Target, the His-Xaa-Ser system protein HxsD from Gammaproteobacteria: MTWPVTLQLDERAYSLSVAQRTAYSVADDFAVEVQSQEHRITLVVMPNSASVTAESLPSDHVRALILQQLNDFALRERVQQETAGIRETLILTAFAGCSR

Starting design, an 88-residue minibinder: MLVDKELLEIIKKLAEEFKEEVKNDEDSEEAFEKFIEKVKKLVDKLAENIPDPPYREILLEEADDILKEMKEIFEKHLKRKKRRKKKN

The predicted pose of the binder on its target:
């Protein structure tokens, strides 16, 4: 039970963008394929051939590392969505007359 | 949830106050710095009430990015205003 390590994600909990950012963020150690089918996202994780230590990691450890990144980017995306109203209000109200 | 209608109305009023100060020939750079300081204080106060440290930190980072974007827009506006005065 070694490779690939797979994660099945509900797209309502993790967007495709979050999954892609996660794949990029761990690229030094893992090659991550992001598959999107039927409202599900699957991460297929293989060790990066350039990383000697990645291949020796237990599957549960790899899943925990990937989940940690997924949760961080998901939180960042949520904050960005929640603050979008602030950005729009500030920019449109303060500068509306300036950029016709 | 944390950014409700009341907060957005306060922010809109701060932005309208900034516009009025610039319209009345006040020092627009001073008016902008006051505006930005008030927004930052409001966000800092909001962040103090967030119990989750990772969420609080990300919120403050996002707010700083928004304020940087506003500064860039304001500086571009100042350059356009100076160029129009020279041509007129």
């Amino acid at each position: 039970m070694t490779w690939p390590v797979t994660l099945q994600l509900d797209e309502r909990a993790y967007s495709l963008s979050v999954a892609q950012r996660t794949a990029y963020s761990v690229a030094d150690d893992f090659a991550v394929e992001v598959q999107s089918q039927e409202h599900r996202i699957t991460l297929v994780v293989m060790p990066n051939s350039a990383s000697v230590t990645a291949e020796s990691l237990p599957s549960d450890h790899v899943r925990a590392l990937i989940l940690q990144q997924l949760n961080d980017f998901a939180l960042r995306e949520r904050v960005q969505q929640e603050t979008a109203g602030i950005r729009e209000t500030l920019i449109l109200t303060a500068f509306a007359g300036c950029s016709r | 949830m944390l950014v409700d209608k009341e907060l957005l109305e306060i922010i809109k009023k701060l932005a309208e106050e900034f516009k009025e100060e610039v319209k009345n020939d006040e020092d627009s750079e001073e008016a902008f710095e006051k505006f930005i300081e008030k927004v930052k204080k409001l966000v800092d106060k909001l962040a103090e009430n967030i119990p989750d440290p990772p969420y609080r930190e990300i919120l403050l980072e996002e707010a700083d990015d928004i304020l940087k974007e506003m500064k860039e827009i304001f500086e571009k506006h100042l350059k356009r205003k100076k160029r129009r005065k020279k041509k007129n």

The site ran along a helical stretch of the target from Leu75 to Cys98, with Arg100 in the adjoining loop. Charged residues (Arg76, Glu82, Arg87) gave way to a mostly nonpolar surface around Leu90, Ala94 and Phe95, and all three binder helices met the site. All structures and binding effects described here were computed, not measured.

Trial 1 introduced A31V in binder helix 2, where alanine had no steady target contact. Predicted stability was essentially unchanged, leaving the starting design as the incumbent. Valine also stayed clear of the target.

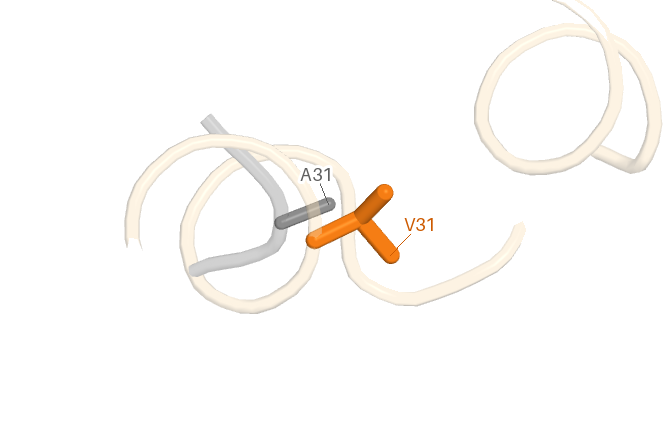
A31V, with no target residue near enough to draw; close-ups show old side chains in gray, new ones in orange and target residues in blue. In every panel, a dashed line is a polar contact in that particular model; a bond that most other predictions lack is treated as absent in the text.

Trial 2 combined F18H, K19L, F32Y and I66F. Binder Phe18 and Lys19 had touched target Ala94, Phe32 had grazed Phe95, and Ile66 had met Arg87. The set was predicted to destabilize the complex and was dropped. His18 hydrogen-bonded to the target backbone, Leu19 made only faint contact, Tyr32 engaged Phe95, and Phe66 added Leu90 and Ile91. Binder Leu8 lost Gly85 and Ile86, which may have outweighed these gains.

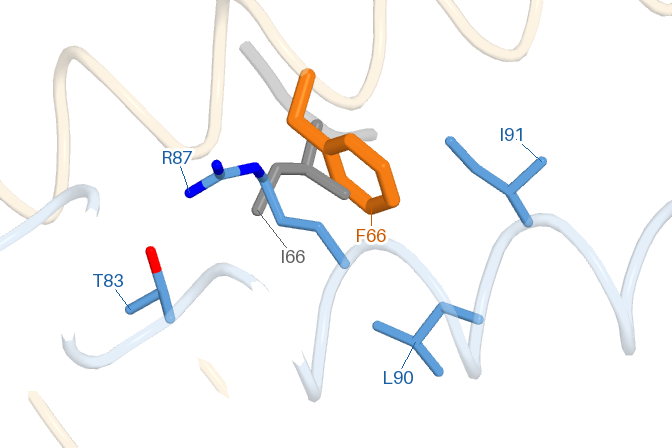
I66F with target Thr83, Arg87, Leu90 and Ile91.

Trial 3 made I11K, Y55F and I73V. Binder Ile11 had covered target Ile86, Thr89 and Leu90, Tyr55 had touched Leu75 and Val79 and hydrogen-bonded to Glu82, and Ile73 had met Ile91 and Phe95. Strong destabilization was predicted, and the incumbent stood. The binder could not be placed reliably; a charge amid nonpolar residues and removal of the tyrosine hydroxyl were both plausible causes.

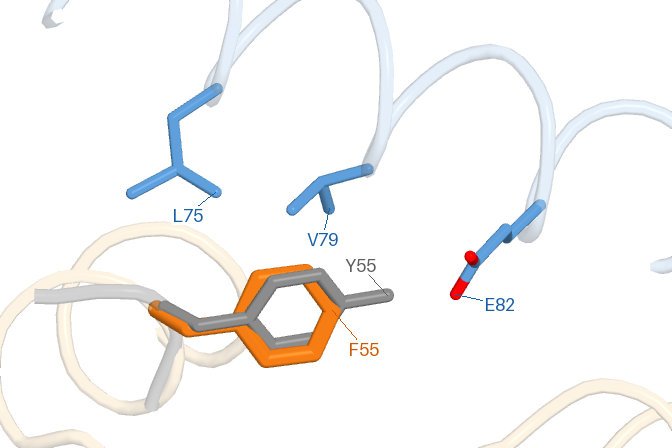
Y55F with target Leu75, Val79 and Glu82.

Trial 4 tested F18M, E62D and E69L. Binder Phe18 had touched target Ala94, and both glutamates had formed salt bridges with Arg87. The changes were predicted to destabilize the complex and were discarded. In a shifted pose, Met18 met target Thr93, Asp62 only brushed Val79, and Leu69 lay against Ile91. Losing both salt bridges probably contributed.

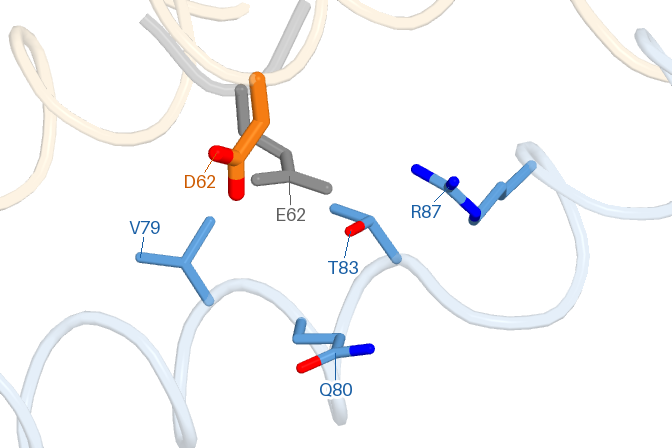
E62D with target Val79, Gln80, Thr83 and Arg87.

In trial 5, Y55N alone replaced the tyrosine touching target Leu75, Val79 and Glu82. It was predicted to destabilize the complex greatly and was rejected. No reliable binding geometry emerged. Asparagine was presumably too short and polar to cover the nonpolar pair while reaching the glutamate.

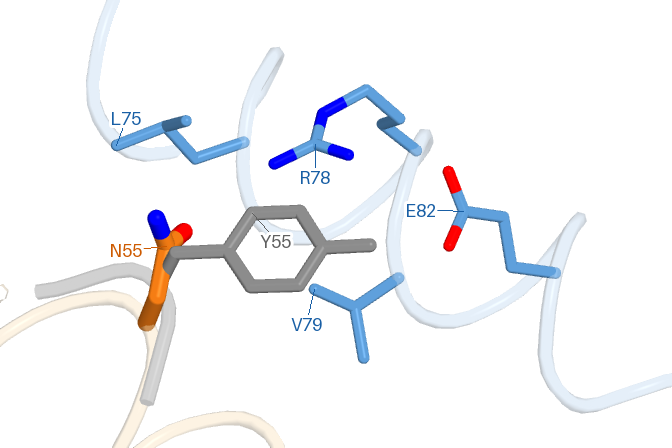
Y55N with target Leu75, Arg78, Val79 and Glu82.

Trial 6 placed H77E in binder helix 3, where histidine had rested on target Cys98. The change was predicted to stabilize the complex and entered the incumbent. Glu77 touched Phe95 as well as Cys98. Elsewhere, binder Leu7 gained target Ile86, and Phe18 moved from Ala94 to Thr93 and Gly97, so the benefit may have involved broader repacking.

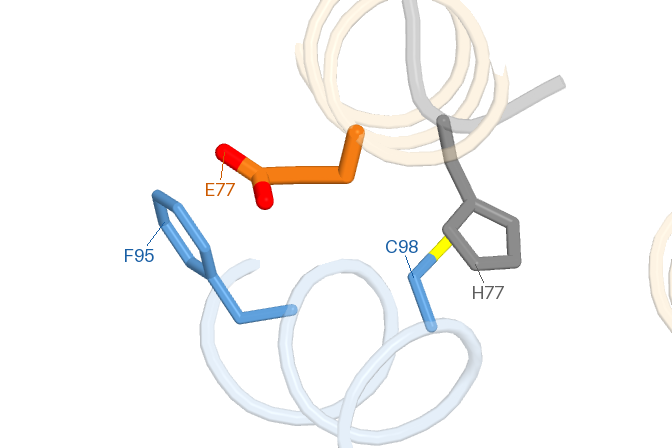
H77E with target Phe95 and Cys98.

Trial 7 comprised D4M, K19L, V22A and N49L. Binder Asp4 and Asn49 had lacked steady contacts, Lys19 had grazed target Thr93 and Ala96, and Val22 had skimmed Gly97 and Arg100. A more stable complex was predicted, and all four were carried forward. Met4 settled on target Thr83 and Leu19 on Thr93 and Ala96, while Ala22 remained marginal and Leu49 stayed clear. Added nonpolar packing was a likely reason, although no change was isolated and K19L had also appeared in the rejected trial 2.

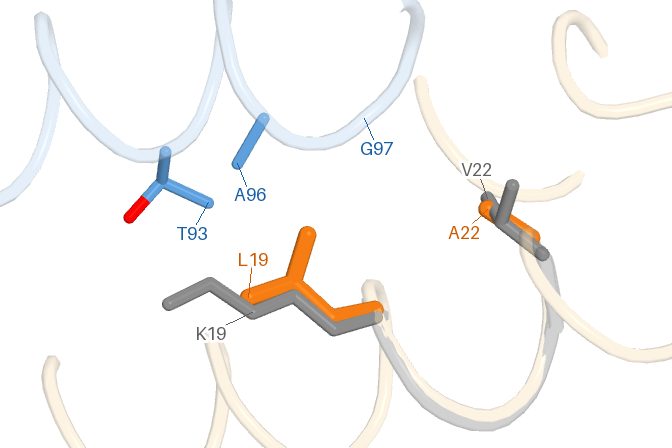
K19L and V22A with target Thr93, Ala96 and Gly97.

Trial 8, F18Y, added a hydroxyl to the ring lying on target Thr93 and Gly97. The predicted effect was neutral, and Phe18 was retained. Tyrosine made the same contacts, suggesting that the hydroxyl added little.

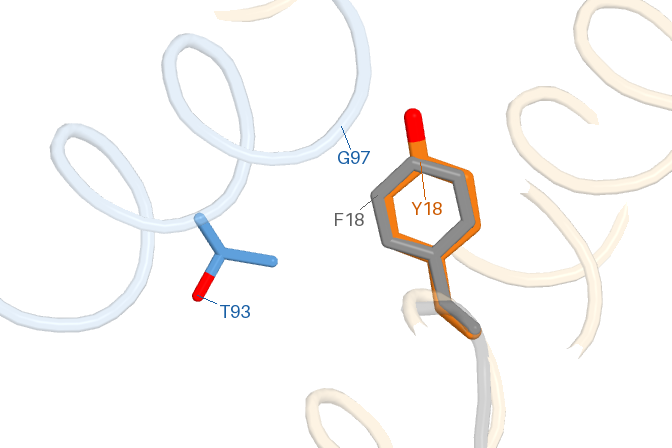
F18Y with target Thr93 and Gly97.

Trial 9 joined L8S, L19K, E61D and E62D. Binder Leu8 had touched target Ile86, Leu19 had covered Thr93 and Ala96, and Glu61 and Glu62 had paired with Arg76 and Arg87, respectively. The set was predicted to be strongly destabilizing and was dropped. Ser8 still met Ile86, but Lys19 scarcely reached its partners and neither aspartate formed a salt bridge. Being one methylene shorter, the acids apparently lacked the reach.

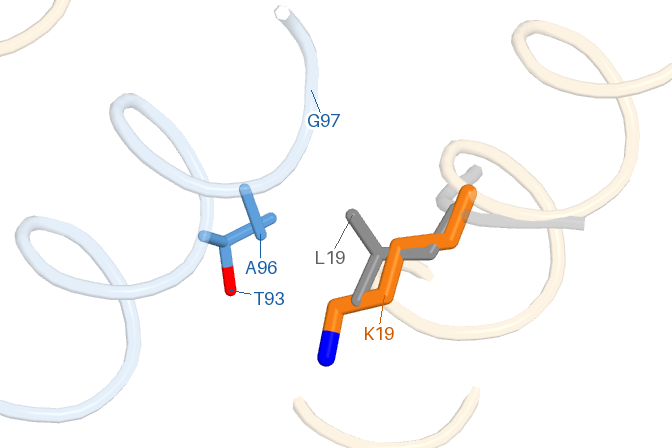
L19K with target Thr93, Ala96 and Gly97.

Trial 10 made F32W, F74W and E77L. Binder Phe32 had contacted target Ala94, Phe74 had touched Cys98, and Glu77 had met Phe95 and Cys98. Predicted stability hardly moved, so the incumbent remained. All three new side chains touched more of the target between Thr93 and Cys98, but binder Met4 lost Thr83, and Ile11 and Val39 lost Leu90. Gains and losses may have cancelled.

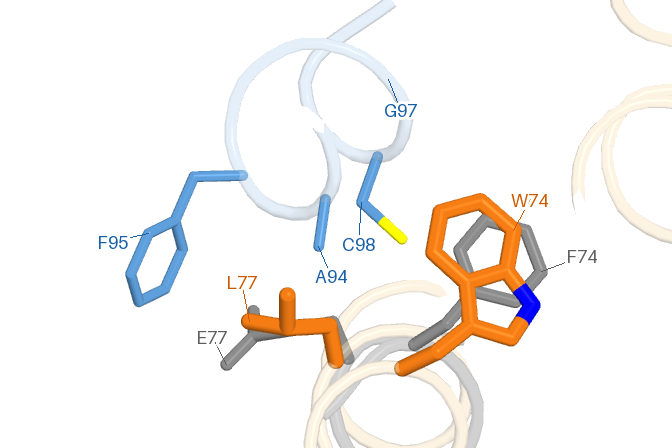
F74W and E77L with target Ala94, Phe95, Gly97 and Cys98.

Trial 11 introduced I11L, K23Q and F35I. Binder Ile11 had lain against target Ile86 and Leu90, Lys23 had brushed Arg100, and Phe35 had covered Leu90 and Thr93. These changes were predicted to destabilize the complex and were not kept. Leu11 and Gln23 preserved the old contacts, whereas Ile35 lost Leu90 and only grazed Thr93, making the missing ring the likeliest cause.

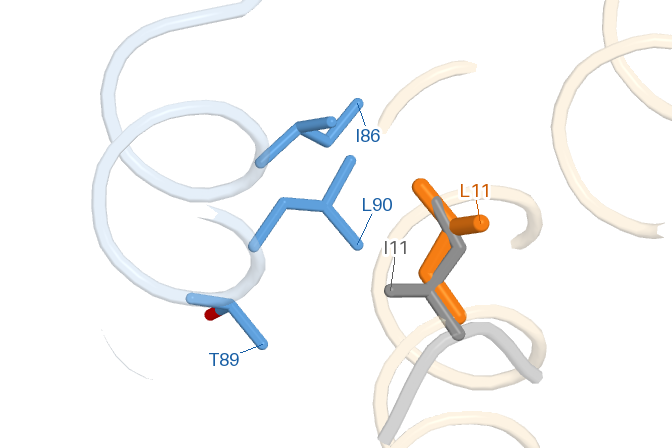
I11L with target Ile86, Thr89 and Leu90.

Trial 12 combined M4R, I58S and the reversion E77H. Binder Met4 had touched target Thr83, Ile58 had spanned Leu75, Arg76 and Val79, and Glu77 had met Phe95 and Cys98. The prediction was a less stable complex, and the incumbent stood. Arg4 merely skimmed target Glu82, Ser58 kept only Leu75, and His77 hydrogen-bonded to the Cys98 backbone but lost Phe95. Reduced packing at any of the three could have been responsible.

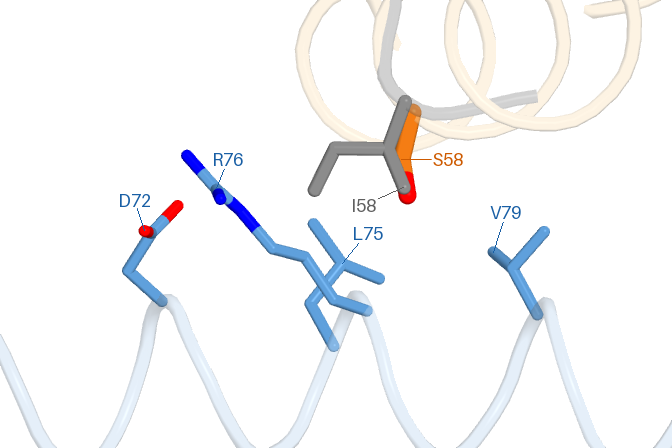
I58S with target Asp72, Leu75, Arg76 and Val79.

Trial 13 tested K23Q, E62Y, M70F and F74N. Binder Lys23 had grazed target Arg100, Glu62 had met Val79 and paired with Arg87, Met70 had covered Leu90 and Ala94, and Phe74 had touched Cys98. A large predicted destabilization ruled the set out. Tyr62 reached target Gln80 without a salt bridge and Phe70 added Thr93, while Gln23 and Asn74 made little or no contact. Binder Ile11 and Val39 lost Leu90, perhaps crowded out by Phe70.

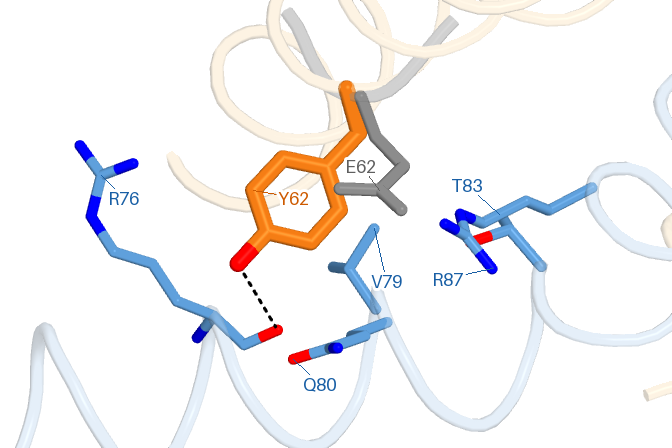
E62Y with target Arg76, Val79, Gln80, Thr83 and Arg87.

Trial 14 made L46E, I58V and E62R. Binder Leu46 had lacked steady contact, Ile58 had spanned target Leu75, Arg76 and Val79, and Glu62 had met Val79 and paired with Arg87. Together the changes were predicted to stabilize the complex, giving a new incumbent. Glu46 stayed clear and Val58 kept all its partners. Arg62 lay along target Val79, Gln80 and Thr83, hydrogen-bonding to the last, and binder Tyr55 gained Leu75 and Arg78. These contacts may have offset both the lost salt bridge and the new positive charge near Arg87.

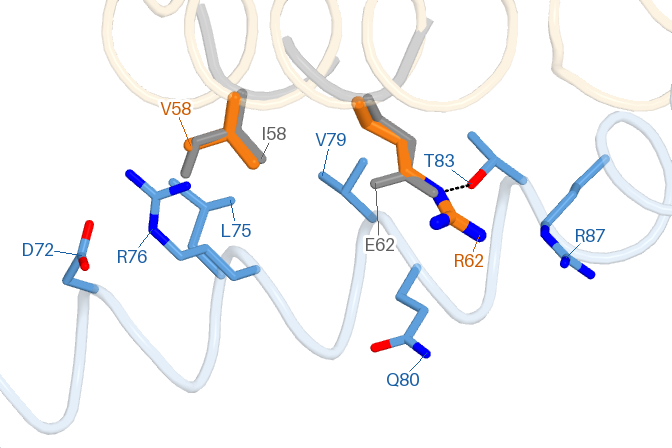
E62R and I58V with target Leu75, Arg76, Val79, Gln80, Thr83 and Arg87.

Trial 15 comprised L8Y, I11N, V39M and E69Y. Binder Leu8, Ile11 and Val39 had together covered target Ile86, Thr89 and Leu90, while Glu69 had paired with Arg87 and touched Ile91. The set was predicted to destabilize the complex severely and was discarded. No dependable pose was obtained, though disrupted nonpolar packing and removal of the salt bridge were reasonable suspects.

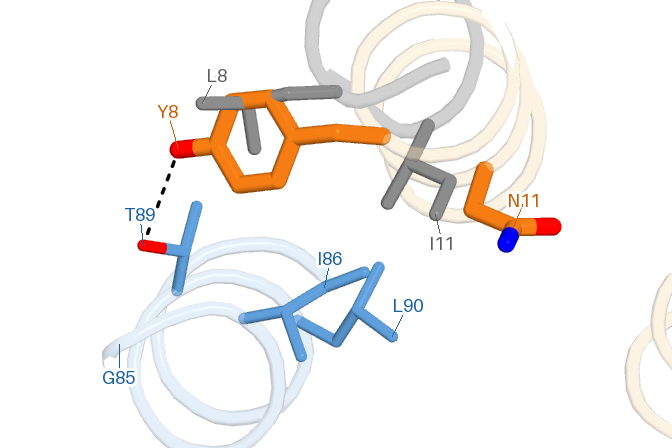
L8Y and I11N with target Gly85, Ile86, Thr89 and Leu90.

Trial 16, K12E, reversed the charge of a residue that had only brushed target Thr89. No appreciable change in stability was predicted, and Lys12 stayed. Glu12 was equally peripheral, which probably explained the tolerance.

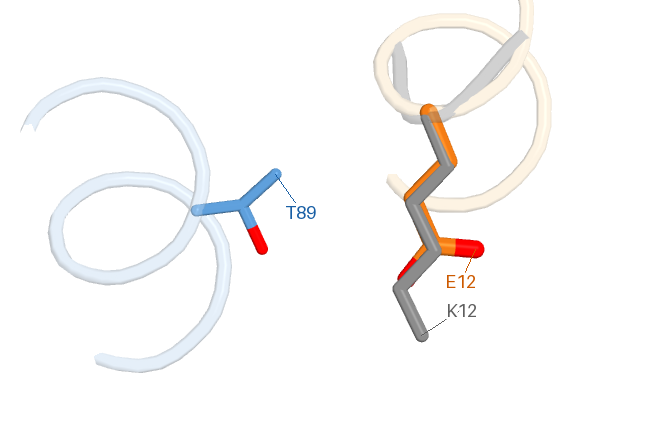
K12E with target Thr89.

The best design came from trial 14 and carried D4M, K19L, V22A, L46E, N49L, I58V, E62R and H77E. Its confidently modelled complex was predicted to be far more stable than the starting one.

Final design: MLVMKELLEIIKKLAEEFLEEAKNDEDSEEAFEKFIEKVKKLVDKEAELIPDPPYREVLLERADDILKEMKEIFEKELKRKKRRKKKN

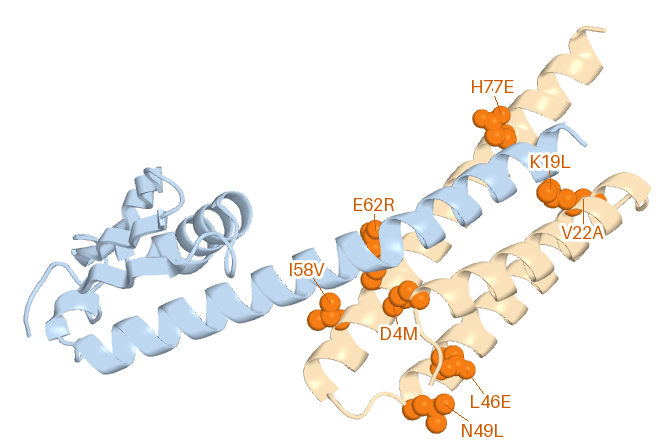
The final complex, with the target in pale blue, the binder in pale orange and side chains differing from the start as orange spheres.

Overall, the predictions favored continuous nonpolar coverage of the target from Ile86 to Cys98. Aliphatic binder residues at 7, 8, 11, 39, 66 and 70 surrounded target Ile86 and Leu90, while Leu19, Ile73 and aromatic rings at 18, 32, 35 and 74 extended the surface. Glutamate was preferred to histidine at 77. At the other end, the favored binder had Met4 on target Thr83, Tyr55 spanning Leu75, Val79 and Glu82, and a branched nonpolar residue at 58. Glutamates at 61 and 69 reached target Arg76 and Arg87, and position 62 accommodated a long charged side chain, with arginine in the best design.

The clearest single change to avoid was Y55N. On the weaker evidence of combined changes, the predictions also disfavored polar residues at binder positions 8, 11, 58 and 74, aspartate at 61 or 62, replacement of Glu69, and loss of the ring at 35. Extra aromatic bulk brought no predicted gain where packing on target Ile86 or Leu90 was lost with it.